# Editing an antibody Fv against a DUF1330 domain-containing protein

The target is a DUF1330 domain-containing protein from Azospirillum sp. TSO22-1.

Target sequence (residues written without a prefix): MSAYIIVEADVHDPVAFEEYKKLSSEAVKRHGATFLVRGGAMHVLEGDWQPKRIVVLEFPSAEAAHAFYHSPEYEKAREARRHAAKLNIILVEGM

Starting Fv (heavy chain H: and light chain L:, each numbered sequentially): VH: EVKLQESGAELVKPGASVKLSCKASGYTYTSPKFDWVKQRPGQGLEWIGNINLNNGLTNYNEKFKNKATLTVDTSSSTAYMQLSSLTSDDSAVYYCARWDFKRIGGVSEVTLFWGQGTSVTVSS VL: DIVMTQSQKFMSTSVGDRVSITCKASQNVAQLVSWYQQKPGKSPKPLIYWGYVRATGVPDRFTGSRSGTDFTLTISNVQSEDLADYFCEQKFSDPRTFGAGTKLELK

In silico complex, binder last:
């Protein structure tokens, strides 16, 4: 059963955020995830939600998604973005 | 505090059925899945399966699909396991387990909670 | 089913020692292996999730590591309260499966 990590990011220091993007990409590959959306163009179709940047990652299971988020590799990436962006992150289990 | 409270010890006869319960209490963000595990004296642990409290979907270890039936009561946050056609091989301690995902300082902290175990003794 | 093999059923140690308990998966399980401690009459206590993430409240003398399908729980500076059974579990594929356990004893 696939699982998804959905990220909403509001980046205010794009230069510092580049280090996060590098480190997070390495962690994504190490944990068998696939970028489905990585900051693609957004079109608001309805409602008041106006996100700045959306990332969607696909994992082979919820266990794999949790392992990624709590991994030392991602912890290092998280530290790199601590002062560069505000992130909201959820894990959603697929069908 | 987060707690999984399992039902009391059972002494039952061969061929009977028994229904065990696991009630979750306490709060923070928790996974909806309850896992069940069997441990026979002097033997290792066996995963029986799990059930999603929110939608009732089950996932069974094939070895237990004709022995165990998992159900839930969403309103009381209680998972149940019925064991049927009991034999001496079913004498064991049965545990439930559940993840809790708590946010500390803006990041998720995870804990796998185990119940205290329910002893089932099948005697002729 | 994926078999998790703990080749040593018993290990003797002394307080202050460093011990390593091993667990081998019969096939690739990525890093999705957890370690548990169990004392007589008690529920299993999680030590390590997903290969190397220490559970909350577990002392840092407990560490997890992986080399391919070989997983290791290392206890540095063993304390008397560390005398218990230790077992691994893979959560890569259903059915989830456990190792048979390793009992840590004092010399």
């Amino acid at each position: 059963m696939s699982a998804y990590i959905i990220v909403e990011a509001d980046v205010h220091d794009p230069v510092a955020f580049e280090e996060y993007k590098k480190l997070s990409s390495e962690a994504v590959k190490r944990h068998g995830a696939t970028f489905l959306v990585r900051g693609g163009a957004m079109h608001v179709l309805e409602g008041d939600w106006q996100p700045k940047r959306i990332v969607v990652l696909e994992f082979p299971s919820a266990e794999a998604a949790h392992a990624f988020y709590h991994s030392p590799e991602y912890e290092k990436a998280r530290e790199a973005r601590r002062h560069a962006a505000k992130l909201n992150i959820i894990l959603v289990e697929g069908m | 505090e987060v707690k999984l409270q399992e039902s009391g010890a059972e002494l039952v006869k061969p061929g009977a059925s028994v229904k065990l319960s696991c009630k979750a209490s306490g709060y923070t963000y928790t996974s909806p899945k309850f896992d069940w595990v069997k441990q026979r004296p002097g033997q290792g642990l066996e995963w029986i399966g799990n059930i999603n409290l929110n939608n009732g979907l089950t996932n069974y270890n094939e070895k237990f699909k004709n022995k165990a039936t998992l159900t839930v009561d969403t309103s009381s946050s209680t998972a149940y396991m019925q064991l049927s056609s009991l034999t001496s091989d079913d004498s064991a301690v049965y545990y439930c387990a559940r993840w809790d995902f708590k946010r500390i300082g803006g990041v998720s902290e995870v804990t796998l909670f185990w119940g205290q175990g329910t002893s089932v003794t099948v005697s002729s | 089913d994926i078999v998790m093999t703990q080749s040593q059923k018993f290990m003797s140690t002394s307080v202050g020692d460093r011990v390593s308990i091993t667990c081998k998966a019969s096939q690739n399980v990525a890093q999705l292996v957890s370690w548990y401690q169990q004392k007589p009459g008690k529920s299993p206590k999680p030590l390590i999730y997903w290969g190397y993430v220490r559970a909350t409240g577990v002392p840092d003398r407990f560490t997890g590591s992986r080399s391919g399908t070989d997983f290791t729980l290392t206890i540095s500076n063993v304390q008397s309260e560390d005398l218990a059974d230790y077992f691994c579990e893979q959560k890569f594929s259903d059915p989830r499966t456990f190792g048979a356990g390793t009992k840590l004893e004092l010399k």

All structures and binding changes here were computed, not measured, and reflect how a structure prediction model judged each variant's interface.

## 1. H:F101P/H:S108H

With H:F101P/H:S108H in CDR-H3, predicted affinity was lower than for the starting design. H:F101 had packed against the target's H66, while H:S108 had only grazed Y69 and H70. The variant could not be placed reliably, so its contacts were unknown. Proline removed an aromatic ring and constrained the backbone, and histidine added bulk, so either could have been responsible.

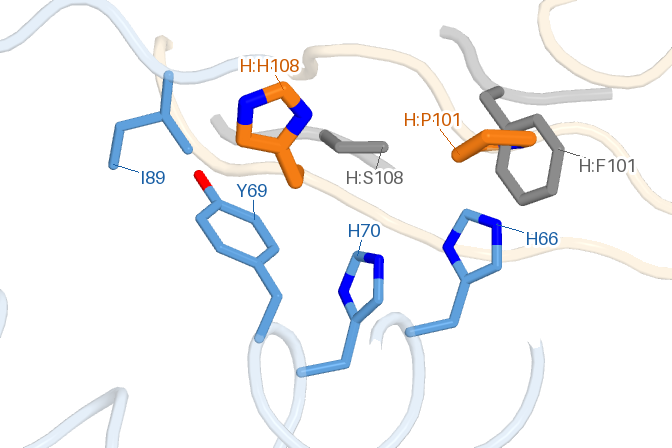
H:F101P/H:S108H laid onto the earlier pose near H66, Y69 and H70, with old side chains gray, new ones orange and target residues blue. Only one of the repeated predictions is pictured each time, with dashes for its possible hydrogen bonds; only those that persist from model to model count as bonds in the text.

## 2. L:Q31S

L:Q31S in CDR-L1 left predicted affinity essentially unchanged. The glutamine had hydrogen-bonded to the target's H31 and packed against it, whereas the shorter serine only brushed H31 and A67. The glutamine's contacts therefore seemed to add little overall. The starting design remained the best design so far.

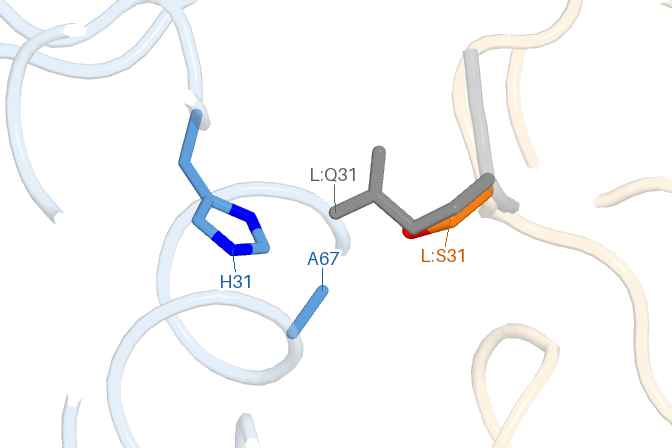
L:Q31S with target residues H31 and A67.

## 3. H:F101I/H:V107P/H:V110A

The CDR-H3 edits H:F101I/H:V107P/H:V110A gave much lower predicted affinity. Previously, H:F101 had rested on H66, H:V110 on H70, and H:V107 lightly on Y69. No dependable pose emerged. Shrinking both side chains that covered the histidines may have weakened the packing, though the proline could also have distorted the loop.

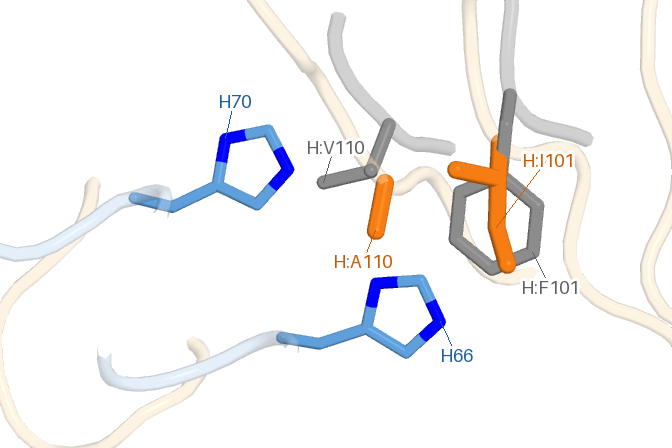
H:F101I and H:V110A laid onto the earlier pose beside H66 and H70.

## 4. L:A30F/L:Q31S/L:K91S

For L:A30F/L:Q31S/L:K91S, predicted affinity was much higher, and this became the best design so far. In CDR-L1, L:A30 had made no consistent contact, but phenylalanine reached H31 and the adjoining loop residue G32. L:S31 again made only glancing contacts.

In CDR-L3, L:K91 had packed against E63 without forming a salt bridge, and serine hydrogen-bonded to it instead. E63 also gained a salt bridge with L:R96 and packing from L:W50, perhaps because removing the long lysine made room. Since L:Q31S alone had been neutral, the other edits were the likelier causes, but their shares could not be separated.

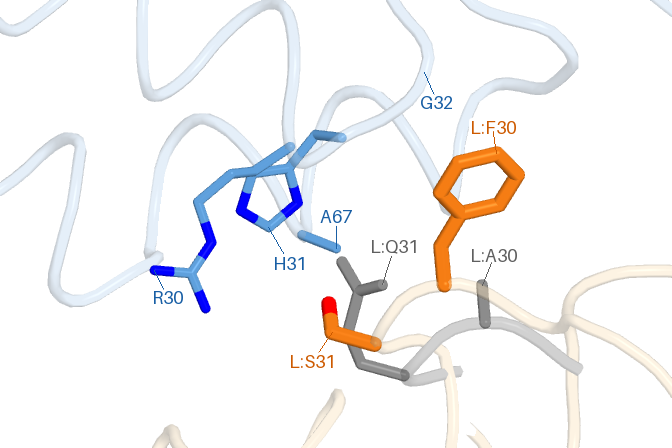
L:A30F and L:Q31S with R30, H31, G32 and A67.

## 5. H:V107G/L:S31G

Predicted affinity was lower with H:V107G/L:S31G than for variant 4. Heavy position 107 still grazed Y69, while light position 31 lost its faint contacts with H31 and A67. Such small changes hardly explained the result. Glycine makes loops more flexible, which may have raised the cost of holding a binding conformation.

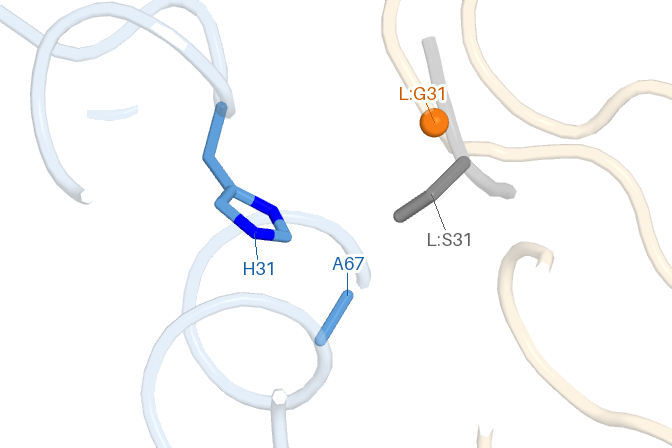
L:S31G with H31 and A67.

## 6. H:E109T/L:V53L

H:E109T/L:V53L produced higher predicted affinity and replaced variant 4 as the best design so far. In CDR-L2, leucine packed on H70 as valine had, and its longer side chain may have fitted the ring better. In CDR-H3, threonine removed a negative charge and gave up the glutamate's marginal contact with H70. L:S31 also gained a hydrogen bond to H31. Neither edit was tested alone, so the credit belonged to the pair.

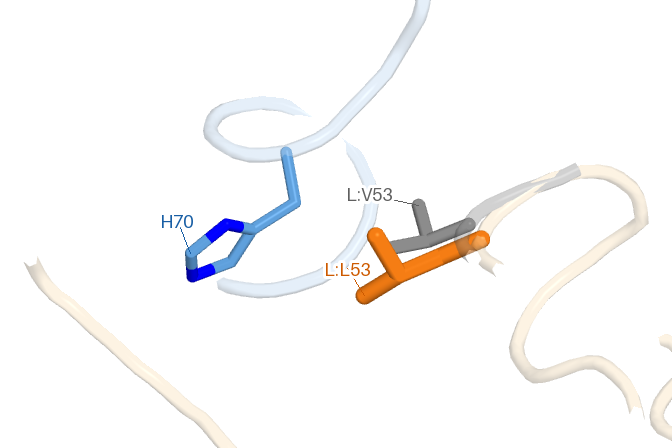
L:V53L beside H70.

## 7. L:L32I

A single CDR-L1 edit, L:L32I, brought much lower predicted affinity. Leucine had packed on E63 and A64. Isoleucine kept A64 but traded E63 for H31 and A67, and the Fv shifted on the target.

The hydrogen bonds from L:W50 to E63 and from L:S31 to H31 were lost, as was the packing of L:L53 on H70. H:W99 gained a hydrogen bond to E63, but H:R103 came near the like-charged R78. Isoleucine is the same size as leucine and branches closer to the backbone, so this site appeared to be selective for shape.

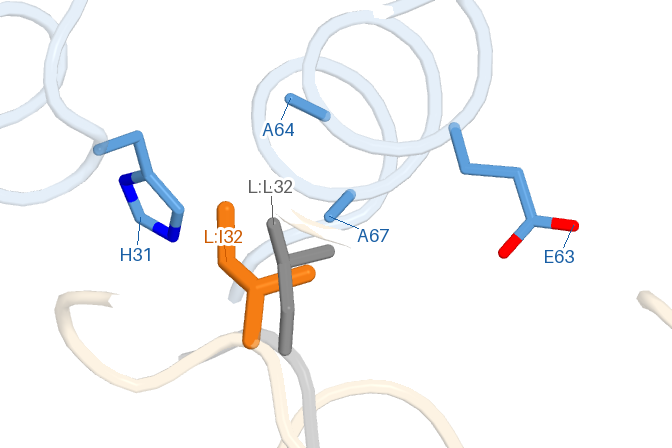
L:L32I with H31, E63, A64 and A67.

## 8. L:W50F/L:S91I

Combining L:W50F/L:S91I led to much lower predicted affinity. Both original residues, in CDR-L2 and CDR-L3 respectively, had hydrogen-bonded to E63. Phenylalanine still packed on H66 and A67, but it lacked tryptophan's ring NH and lost contact with E63. Isoleucine packed on E63 with no hydroxyl to offer. Covering a carboxylate while removing its donors is usually costly, and that probably happened here.

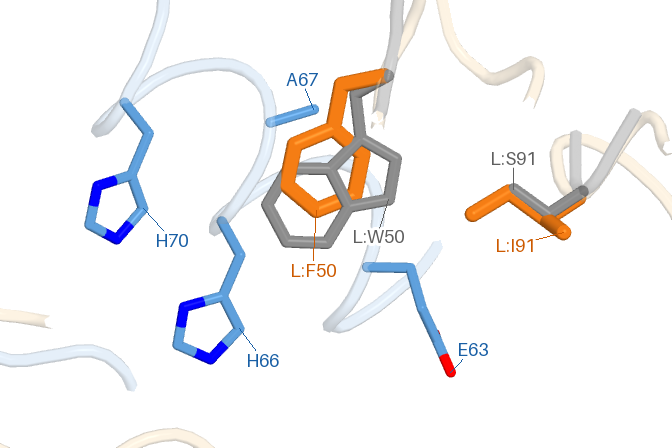
L:W50F/L:S91I with E63, H66, A67 and H70.

## 9. L:L53Y

Predicted affinity was far lower after L:L53Y. Tyrosine kept the packing on H70 and added a hydrogen bond to its backbone, but the pose moved. L:W50 and L:S31 lost their hydrogen bonds, L:L32 left E63, and the acidic H:D35 approached that same glutamate. The larger ring seemed to gain a local contact at the expense of the wider interface.

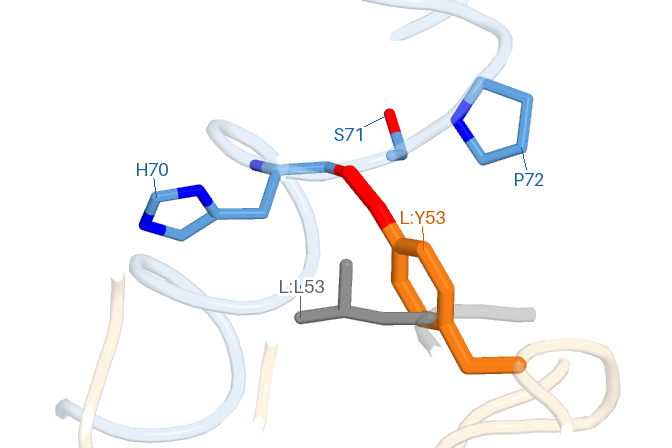
L:L53Y with H70, S71 and P72.

## 10. H:R103Y

The CDR-H3 edit H:R103Y gave higher predicted affinity than variant 6 and was carried forward as the best design so far. Neither arginine nor tyrosine touched the target consistently. Elsewhere, L:S31 lost its hydrogen bond to H31, and framework residue L:R66 came near the like-charged R30. The contacts thus did not explain the gain, although an indirect effect on loop shape or charge was possible.

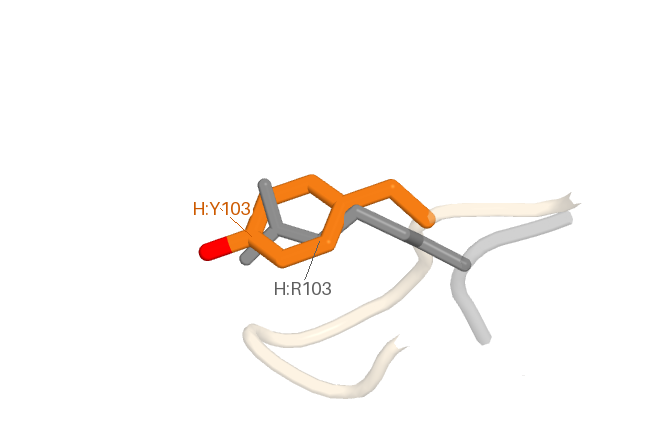
H:R103Y, with no target residue close enough to be drawn.

## 11. L:L32V/L:R96Y

Relative to variant 10, L:L32V/L:R96Y had much lower predicted affinity. Valine preserved the packing on E63 and A64, but tyrosine replaced the CDR-L3 arginine's salt bridge to E63 with a glancing contact. L:W50 stopped packing on E63, and H:S108 lost a hydrogen bond it had been making to H70. New contacts, including a hydrogen bond from H:W99 to E63, did not compensate. The missing salt bridge was a plausible cause, though valine also shared isoleucine's early branching.

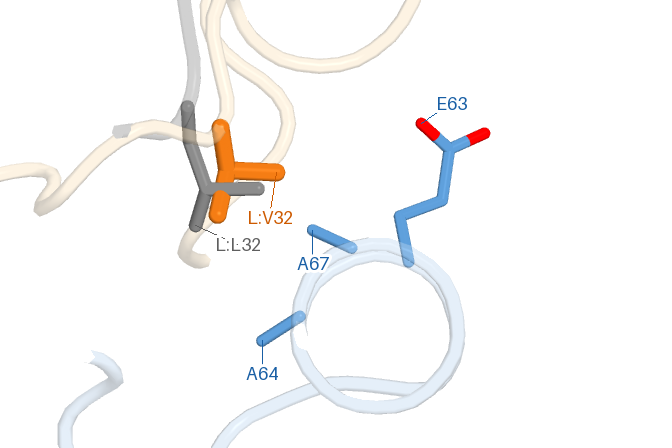
L:L32V with E63, A64 and A67.

## 12. H:W99F/L:F30G/L:S31D

The variant H:W99F/L:F30G/L:S31D came out lower in predicted affinity. In CDR-H3, H:W99 had packed on E63, which phenylalanine scarcely reached. Glycine gave up the packing of L:F30 on H31 and G32, and the H:S108 hydrogen bond disappeared. Aspartate formed a salt bridge with R30 and packed on H31, but also sat near the acidic E73. Lost aromatic packing and charge repulsion may together have outweighed the new salt bridge.

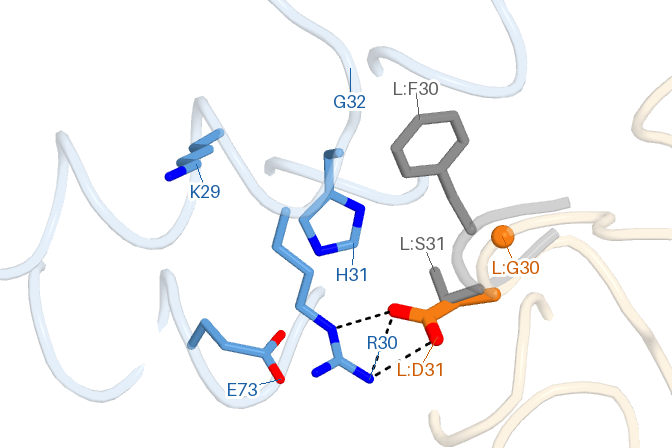
L:F30G and L:S31D with K29, R30, H31, G32 and E73.

## 13. L:L53Q

L:L53Q resulted in much lower predicted affinity. Glutamine still packed on H70, L:S31 regained its hydrogen bond, and L:R66 moved away from R30, so the contacts offered no clear explanation. One possibility was that a polar amide suited this spot less well than a compact hydrocarbon side chain.

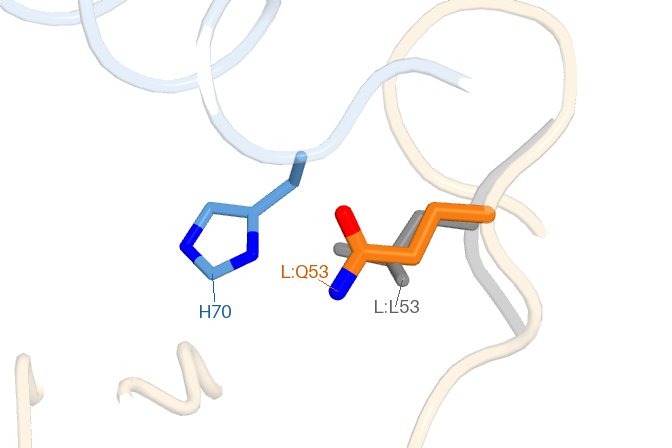
L:L53Q beside H70.

## 14. L:L53P

With L:L53P, predicted affinity was far lower. Leucine had packed on H70, whereas the proline variant yielded no trustworthy pose. Proline has a short reach, lacks a backbone NH and restricts backbone angles. It may therefore have disturbed CDR-L2, which also carried L:W50 and L:Y52.

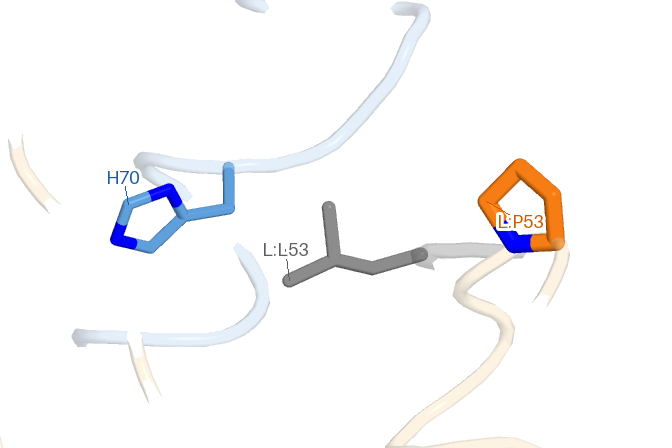
L:L53P beside H70.

## 15. L:L32F

The edit L:L32F left predicted affinity much lower. Where leucine had packed on E63 and A64, phenylalanine lay against A64 and A67. Like isoleucine, it was hydrophobic yet failed to keep the contact with E63. The broad ring probably could not fit the space that leucine had filled.

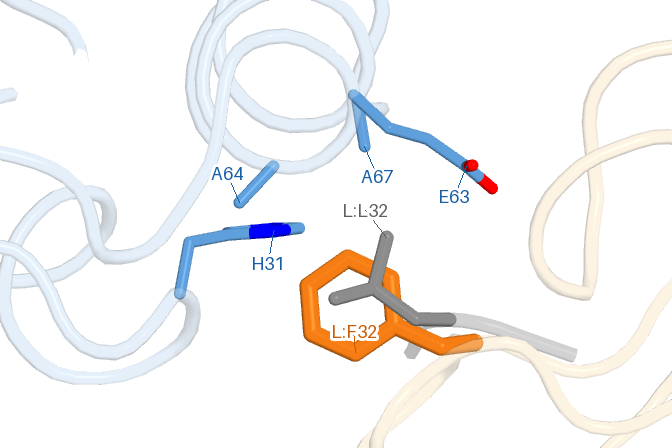
L:L32F with H31, E63, A64 and A67.

## 16. H:W99Y

Predicted affinity was about the same with H:W99Y, and variant 10 stayed the best design so far. Tyrosine retained tryptophan's packing on E63 and added a hydrogen bond to it, while H:S108 lost its bond to H70. These changes may have cancelled, or an already well-partnered E63 may have gained little from another donor.

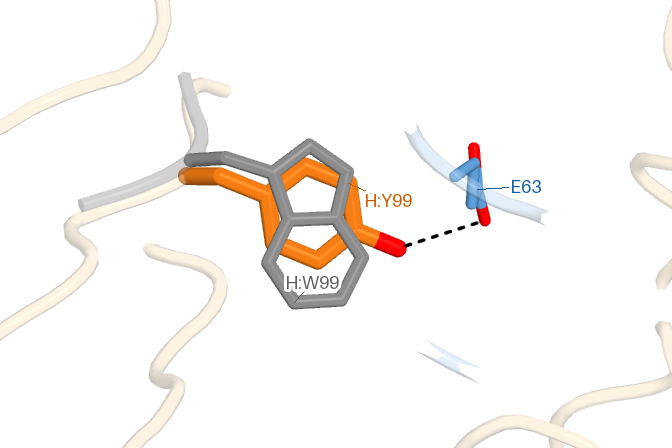
H:W99Y beside E63.

## 17. H:S108Q/L:L32D

Together, H:S108Q/L:L32D gave far lower predicted affinity. H:S108 had hydrogen-bonded to H70, and L:L32 had packed on E63 and A64. The variant's placement was too uncertain to assign new contacts. In the earlier pose, aspartate would have put a negative charge beside E63, making repulsion a likely factor, though the longer glutamine may also have fitted poorly.

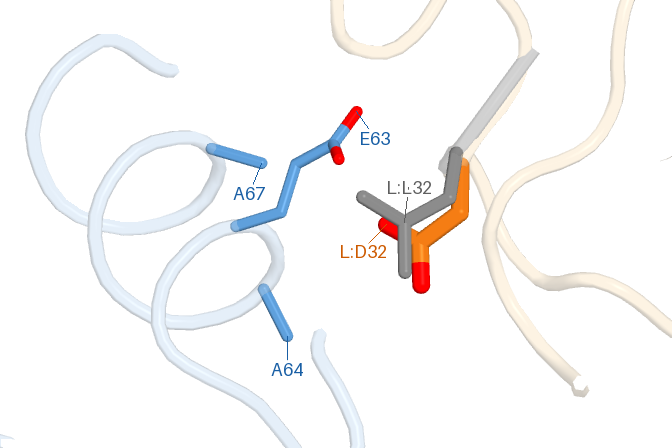
L:L32D laid onto the earlier pose with E63, A64 and A67.

## 18. H:K33H/L:W50K/L:Y52L

For H:K33H/L:W50K/L:Y52L, predicted affinity was much lower. In CDR-H1, H:K33 had formed a salt bridge with E93 on a target strand. L:W50 had hydrogen-bonded to E63 and packed on E63, H66 and A67, while L:Y52 had rested on P72. No reliable pose was found. Histidine is mostly uncharged at neutral pH, and neither lysine nor leucine offers a flat ring, so any of these edits could have contributed.

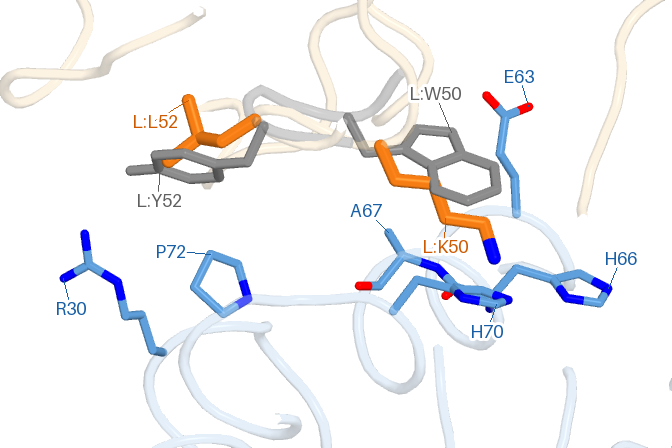
L:W50K and L:Y52L laid onto the earlier pose with R30, E63, H66, A67, H70 and P72.

## What the target wants from a binder

Variant 10 was the best overall, with a confidently modelled interface and much higher predicted affinity than the starting design. It carried H:R103Y/H:E109T/L:A30F/L:Q31S/L:V53L/L:K91S.

Final sequence: VH: EVKLQESGAELVKPGASVKLSCKASGYTYTSPKFDWVKQRPGQGLEWIGNINLNNGLTNYNEKFKNKATLTVDTSSSTAYMQLSSLTSDDSAVYYCARWDFKYIGGVSTVTLFWGQGTSVTVSS VL: DIVMTQSQKFMSTSVGDRVSITCKASQNVFSLVSWYQQKPGKSPKPLIYWGYLRATGVPDRFTGSRSGTDFTLTISNVQSEDLADYFCEQSFSDPRTFGAGTKLELK

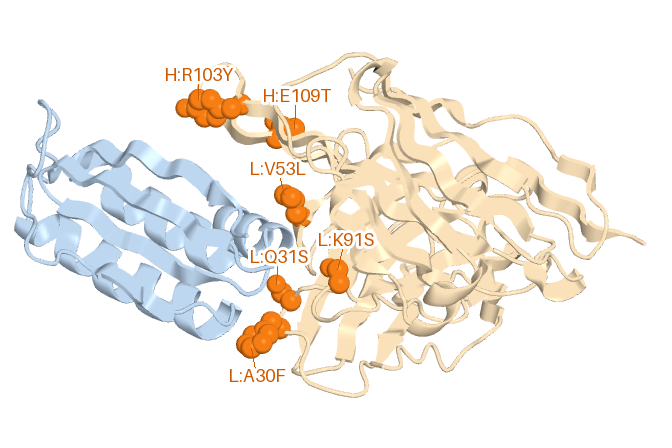
The whole final complex, with the target pale blue, the binder pale orange and side chains that differ from the start as orange spheres.

The predictions favored an interface centred on the helical residue E63, with a positive charge from L:R96 and hydrogen bonds from L:W50 and the small L:S91. Tryptophan or tyrosine at heavy position 99 packed against it about equally well. Light position 32 favored leucine specifically, as isoleucine and phenylalanine each gave much lower predicted affinity.

Around this centre, the favored design placed aromatic rings against the target: L:W50 on H66 and A67, H:F101 on H66, L:Y52 on P72, and L:F30 on H31 and G32. H70 was met by the aliphatic L:L53 and H:V110 and by the H:S108 hydroxyl, while H:K33 paired with E93. Most of these residues were edited only in combination, so their individual importance remained uncertain. Tyrosine was favored over arginine at heavy position 103 without any steady contact.

The predictions argued against removing E63's polar partners, putting an acid beside it, or using tyrosine, glutamine or proline at light position 53. Every variant that introduced glycine or proline into a binding loop also had lower predicted affinity, though usually alongside other edits. An added hydrogen bond or salt bridge was not enough by itself, and the favored variants generally kept the surrounding packing intact.